A tryptophan flanked by leucines marked the binding site on the target, a methyltransferase from a Gemmatimonadota bacterium. Loops and a helix bearing both nonpolar and charged side chains completed the surface.

Target sequence: MKLPKSPSPSLSKPSFAESVRAWVQKIPPGRVASYGDIAALAGSPRAARGVGAVLNGLAPGSDVPWWRVVNRSGRLTIPAELGLRTLQRTLLEREGVSFRPNGEIELERHHWAGPAGRRELDVDGVAS

Starting minibinder, 63 residues: SFVFTIFEIFLKLLRELLNSEGGDPEEIPNLLKAFKKFLKRNRKDFSDEEYEQFEKLREKFYN

The two are predicted to dock like this:
Amino acid sequence: MKLPKSPSPSLSKPSFAESVRAWVQKIPPGRVASYGDIAALAGSPRAARGVGAVLNGLAPGSDVPWWRVVNRSGRLTIPAELGLRTLQRTLLEREGVSFRPNGEIELERHHWAGPAGRRELDVDGVAS
Amino acid sequence: SFVFTIFEIFLKLLRELLNSEGGDPEEIPNLLKAFKKFLKRNRKDFSDEEYEQFEKLREKFYN
């Protein structure tokens, strides 16, 4: 079985995986998006599990900020290997993300669902 | 793979903390503990050389 080699960059639409990586890259520090949010932004709103698969396949050394992707409740559900929750939480806390005592992120402060313009701080960021 | 992505993130974060001053004194021990657990859980995915990278980095925080 031979995997097709992607030729040159296409002028057509990016693949789902390319879109997922691009959208996750746009999540600002201190903000989080759900797997479903990224799936919707990437054009396949029902493909939240596909987002997880893309993030699980990131190359070593990737700078895609996978730790900013959480479930819809703001809970860290990264696979059950020891240490990964501590790492993800540490990375998020260093960006100023707040966790409630129940372990969920304060989504009213930290949720990001794309560059909707008016959702964050309209006065400053939206002056764009 | 994802396992090696996590390995690289742990290393990068700890190296950045090694070069910084101040900060939360519990952050480094907690992160080293998490990294050790991660490496032990995934031992079959790592060479002895990669495991030694962790040990050498850990020593820089305590020597």

All structures were computed, and the effect of each replacement was inferred from the predicted interface rather than measured. Initially, binder helix 1 ran from target N56 and P60 past the tryptophan, W66, to L87, L91 and R94, while helix 2 lay along the target between G83 and R94. Each step modified the best design so far, termed the parent.

Taken on its own, the first replacement, I6P, appeared to disfavor predicted binding. In helix 1, the isoleucine had rested against target W66, L84 and L87, whereas the variant could not be placed reliably. Proline offers less nonpolar surface and lacks the amide hydrogen needed for helical hydrogen bonding, so both packing and helix shape may have suffered. The starting design remained the parent.

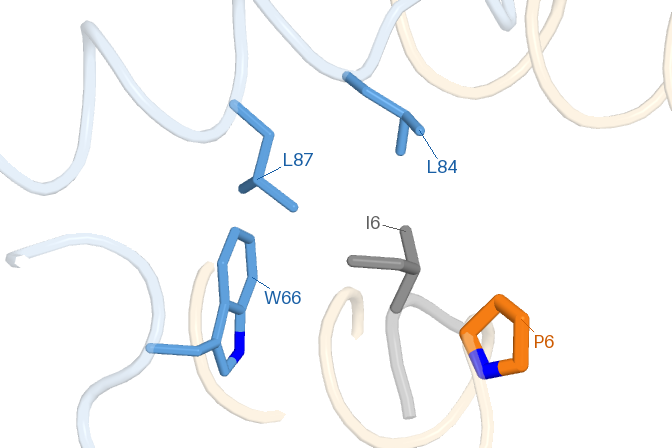
I6P is overlaid on the parent's pose, with the old side chain in gray, the new one in orange and target W66, L84 and L87 in blue. Throughout, dashed lines are the polar contacts of just the one model drawn; the text counts only contacts that most of the models share.

Binding was next modelled for P29A, which helped greatly. Neither residue at this helix 2 position touched the target consistently, so direct contact did not explain the gain. Alanine favors helices, and removing the proline may have steadied helix 2, farther along which binder R41 acquired a salt bridge to target E81. This variant became the parent.

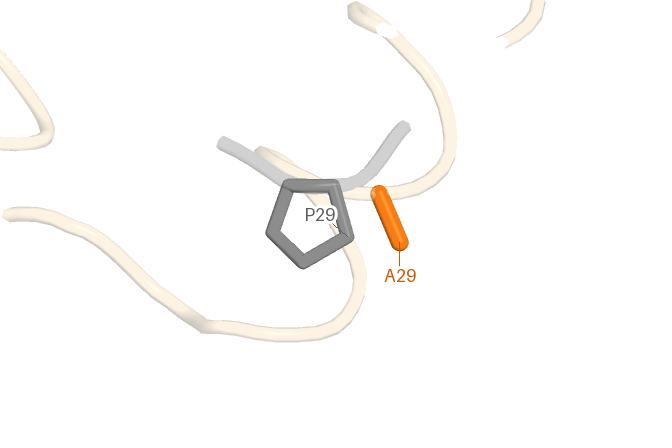
P29A is shown with no target residue near enough to be drawn.

The predicted interaction between the target and the A34K variant suffered severely. The helix 2 alanine had fitted against target G83 and T86, and with lysine no dependable binding mode emerged. Glycine lets a neighboring helix approach closely, which probably left too little room for a long, charged side chain. Alanine was retained.

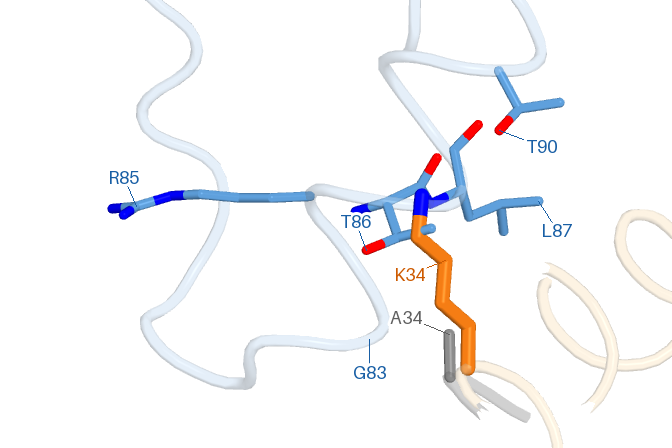
A34K is overlaid on the parent's pose beside target G83, T86, L87 and T90.

In isolation, R41M appeared to weaken predicted binding. Methionine at this helix 2 position still lay against target E81 but, being neutral, could not reproduce the arginine's salt bridge. The charge pairing therefore seemed to contribute something beyond simple contact, and R41 was kept.

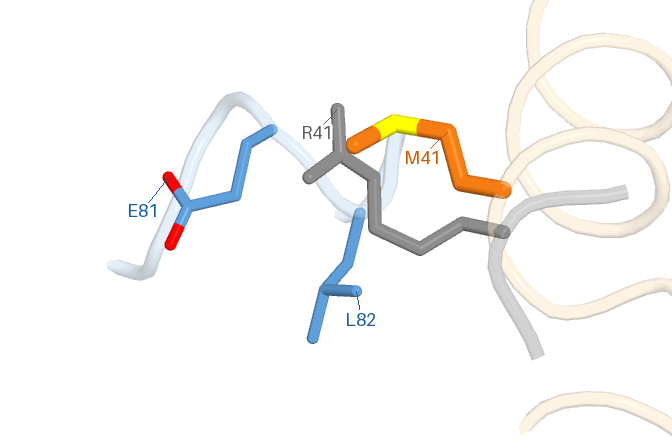
R41M is shown with target E81 and L82.

Binding was computed for L13K, which hurt it badly. The helix 1 leucine had contacted target L91, and the variant had no well-defined placement. Burying a charge against a leucine means giving up favorable interactions with water, a plausible source of the loss. The parent was unchanged.

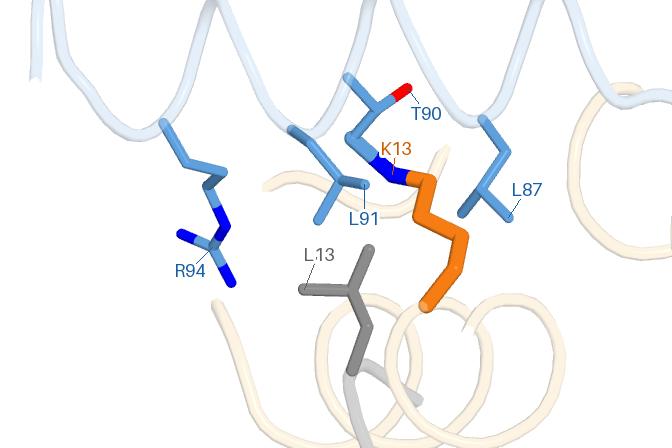
L13K is shown among target L87, T90, L91 and R94.

With K37S and F38I introduced together, the modelled interaction deteriorated sharply. In helix 2, K37 had only grazed target L82, while F38 had leaned on target L84. The variant's position on the target was uncertain, and it was discarded. Exchanging an aromatic ring for a shorter, branched side chain may have loosened the packing, although the two effects could not be separated.

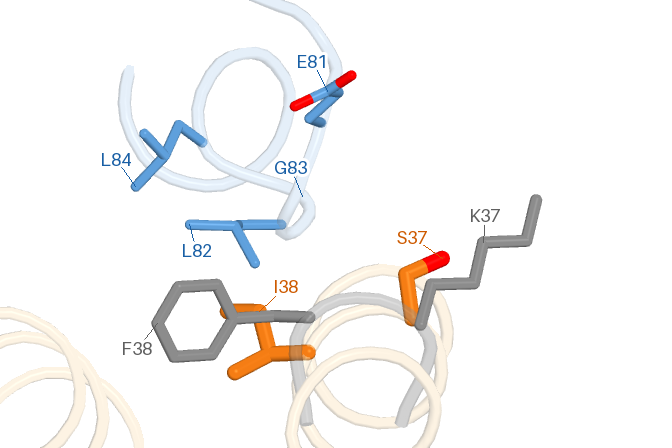
K37S and F38I are shown with target E81, L82, G83 and L84.

Taken together, I6F and L17F appeared strongly to disfavor predicted binding. Near opposite ends of helix 1, I6 had met target W66, L84 and L87, and L17 had met target R94. No reliable complex was obtained, and neither replacement was kept. Both preserved nonpolar character, suggesting that size or shape was at fault at one position or both.

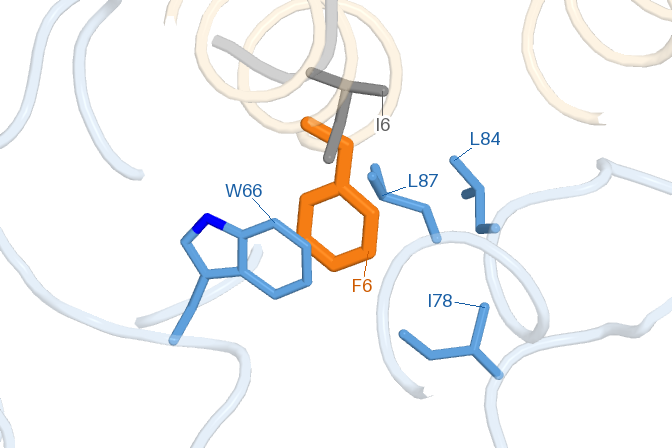
I6F is shown with target W66, I78, L84 and L87.

Binding was then modelled for I6K, which greatly impaired it. A charged group replaced the binder side chain nestled among target W66, L84 and L87, and the variant could not be positioned with confidence. Together with the proline and phenylalanine variants, this suggested that the patch suited a compact, nonpolar residue compatible with a helix. I6 stayed.

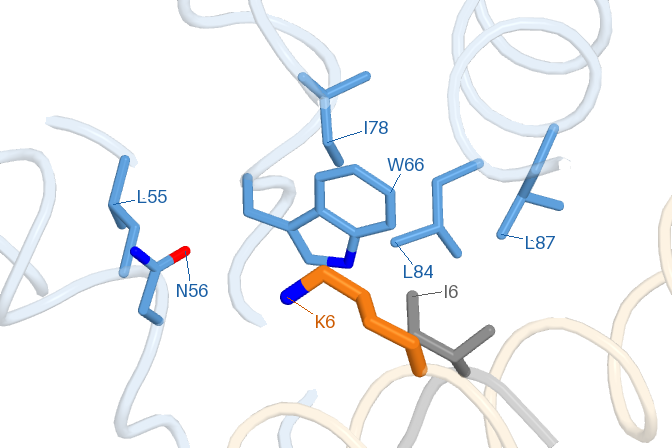
I6K is shown with target L55, N56, W66, I78, L84 and L87.

The computed interaction with the L31T variant suffered heavily. Leucine had reached from helix 2 to target L87 and T90, whereas threonine left the binding mode unresolved. Being shorter, more polar and less favorable in helices, it may have filled this space poorly. The parent was retained.

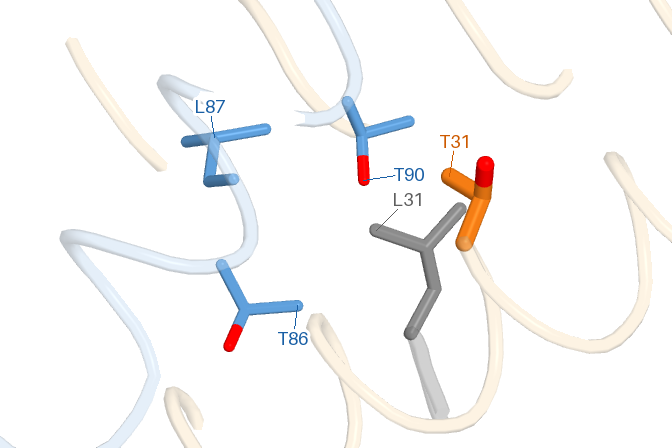
L31T is shown with target T86, L87 and T90.

By itself, T5V appeared strongly to favor predicted binding. The helix 1 threonine had hydrogen-bonded to the backbone of target A59, while valine made nonpolar contact with target L58 and A59. Elsewhere, binder F2 reached target L55, and binder I9 parted from target W66. Valine has nearly the shape of threonine, with a methyl in place of the hydroxyl, so packing on this loop was apparently worth more than the hydrogen bond. T5V joined P29A in the parent.

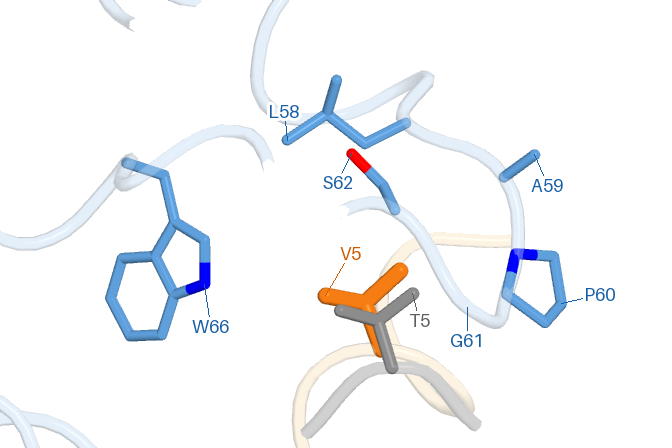
T5V is shown beside target L58 through S62 and W66.

Binding was computed for I9N combined with P25K, which helped it. In helix 1, I9 had touched target L87 and L91; asparagine kept the L87 contact and formed a hydrogen bond to target W66, whose ring NH can partner a side-chain carbonyl. Binder V5 lost contact with target A59. Position 25, in helix 2, had no persistent target contact before or after. The hydrogen bond was a plausible explanation, but an indirect effect of P25K could not be excluded. Both were carried forward.

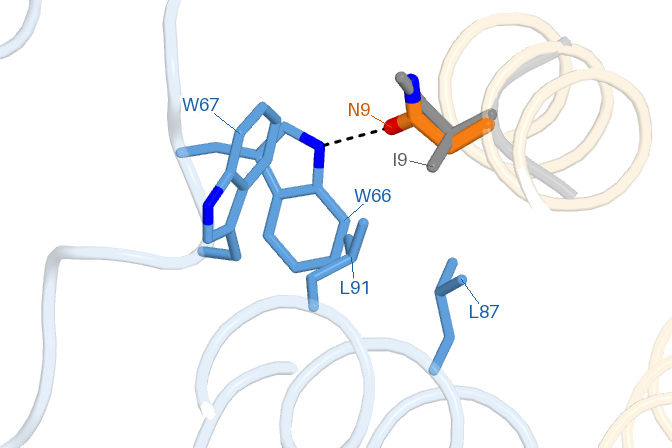
I9N is shown with target W66, W67, L87 and L91.

The predicted interaction between the target and the A34Q variant worsened greatly. Glutamine still touched target T86 but lost target G83, and a new hydrogen bond from binder R41 to the backbone of target E81 did not compensate. As with lysine, a longer side chain probably obstructed the close approach of helix 2, and A34 was kept.

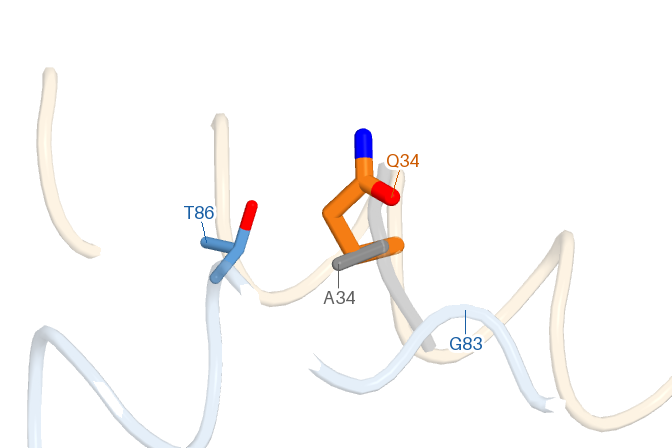
A34Q is shown with target G83 and T86.

As a pair, F2M and I6K appeared highly unfavorable to predicted binding. At the start of helix 1, the F2 ring had lain among target L55, N56, L58, W66 and I78, adjoining the patch covered by binder I6. The variant found no convincing placement and was dropped. Because I6K alone had been very damaging in an earlier parent, this step revealed little about methionine at position 2.

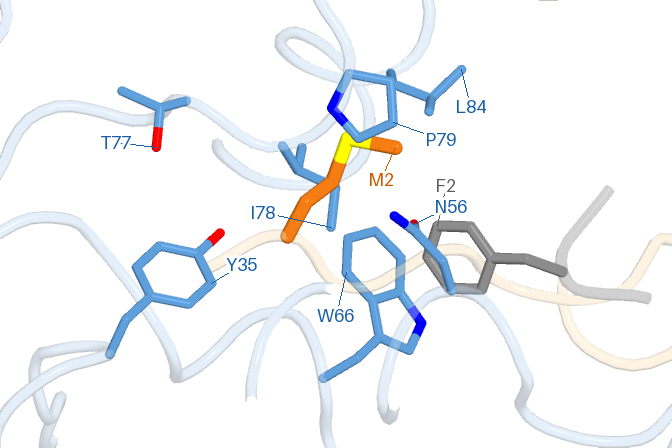
F2M is overlaid on the parent's pose near target N56, W66, I78 and L84.

Binding was modelled for L31W, which hurt it substantially. In this parent the leucine touched target T90, whereas tryptophan met target T86 and L87. Binder N9 added packing against target W66, but binder F2, E27 and A34 lost target L55, T90 and G83, respectively. The large ring may have shifted the binder. Since threonine had also fared poorly, an intermediate nonpolar residue seemed preferable, and leucine stayed.

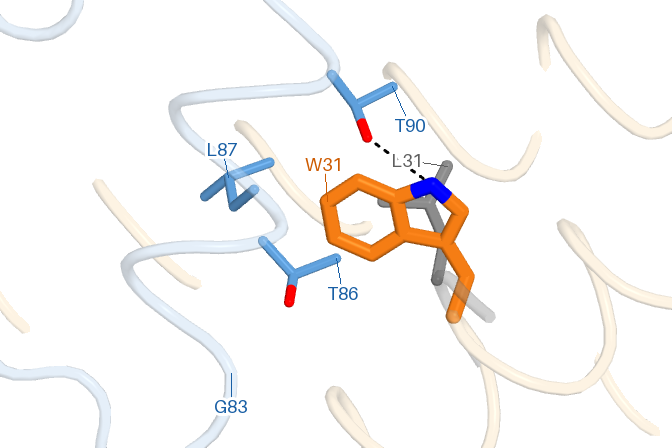
L31W is shown with target G83, T86, L87 and T90.

The computed interaction with the F10L variant suffered. Leucine preserved this helix 1 position's contact with target L87, but binder N9 lost its own contact there, and binder F2 lost target L55. The phenyl ring may thus have helped to seat the helix in a way that a smaller side chain could not. F10 was retained.

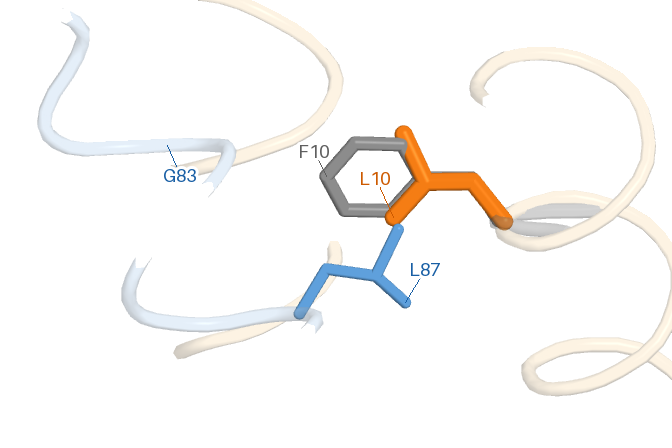
F10L is shown with target G83 and L87.

Taken together, F10E and L17Y appeared to reduce predicted binding severely. These helix 1 positions had rested on target L87 and R94, respectively, and the variant's orientation could not be established. A carboxylate facing leucine was a likely liability, although the bulkier tyrosine could also have contributed. Neither was adopted.

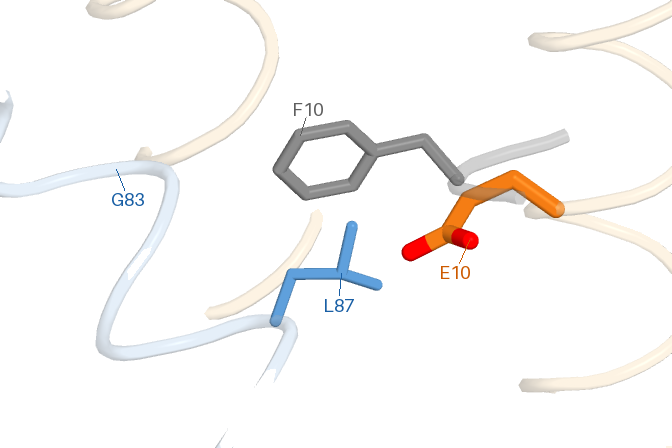
F10E is overlaid on the parent's pose beside target G83 and L87.

Binding was computed for E8M with F10M, which harmed it greatly. In helix 1, E8 had hydrogen-bonded to the backbone of target G61, whereas M8 made no lasting contact. M10 still touched target L87, and binder R41 gained contact with target L82. Loss of the polar link, the aromatic ring or both may have been responsible, and the parent stood.

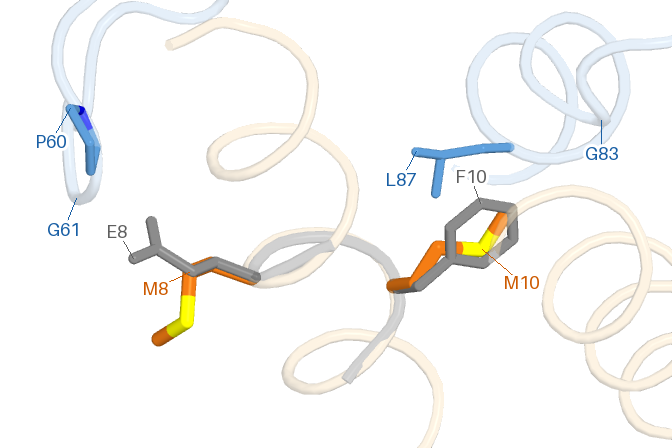
E8M and F10M are shown with target P60, G61, G83 and L87.

The modelled interaction between the target and the E27W variant declined steeply. The helix 2 glutamate had touched target T90 while lying near the similarly charged target E93. Tryptophan removed that possible repulsion and contacted target T90 and R94, yet binder N9, L13 and A34 lost their packing against target L87, T90 and G83, respectively. Bulk at the edge apparently disturbed the center of the interface, and E27 was kept.

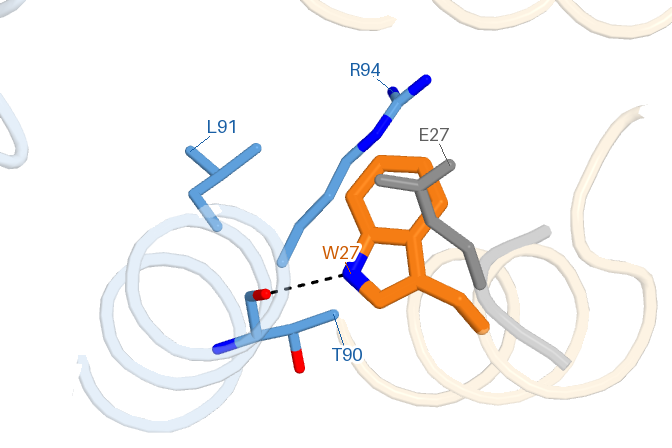
E27W is shown with target T90, L91 and R94, with the parent overlaid on the variant's pose.

In combination, F10Y and L13E appeared strongly to disfavor predicted binding. In helix 1, Y10 remained against target L87 and added a hydrogen bond to the backbone of target G83. E13 kept the leucine's contacts with target L91 and R94 and formed a salt bridge to the latter, but both it and binder E27 lost target T90. The new polar bonds may not have repaid the cost of removing these groups from water, although neither replacement was tested alone. The pair was rejected.

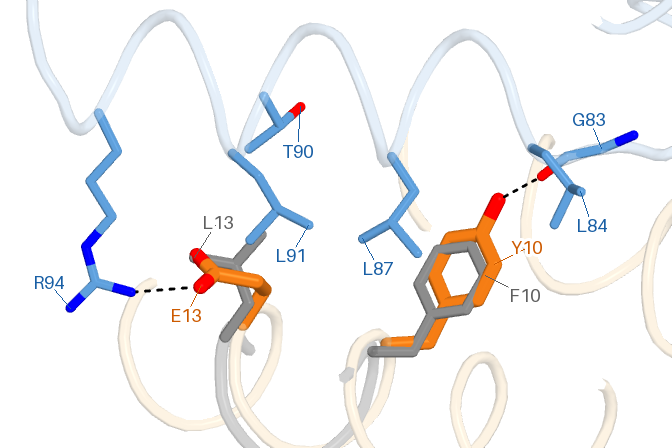
F10Y and L13E are shown with target G83, L87, T90, L91 and R94.

The best design overall carried T5V, I9N, P25K and P29A. It had a confidently modelled interface and was predicted to bind far better than the starting design.

Final sequence: SFVFVIFENFLKLLRELLNSEGGDKEEIANLLKAFKKFLKRNRKDFSDEEYEQFEKLREKFYN

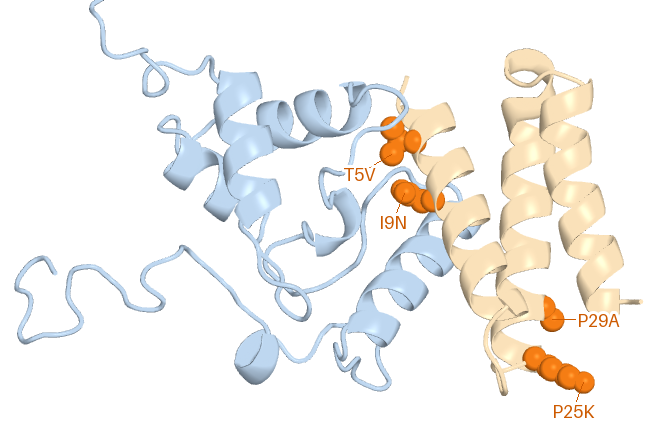
The whole final complex is shown with the target in pale blue, the binder in pale orange and the side chains that differ from the start as orange spheres.

Overall, the predictions favored a closely fitted nonpolar core. On binder helix 1, this meant F2 and a compact I6 around target W66, valine at position 5 against target L58, phenylalanine at position 10 on target L87, and leucine at position 13 against target T90, L91 and R94. On helix 2, it meant a medium-sized L31 on target T90, a very small residue at position 34 opposite target G83, and probably F38 on target L84. Alanine was preferred to proline at position 29, away from the interface.

Among polar contacts, the predictions most clearly favored binder R41 paired with target E81. Hydrogen bonds from binder N9 to target W66 and from binder E8 to target G61 were supported only by double replacements, and the salt bridge from binder E16 to target R94 went untested. The changes to avoid were proline at position 6, charges at core positions 6 and 13 and probably 10, smaller side chains at 10 or 31, and added bulk at 27, 31 or 34, even where the new residue made contacts of its own.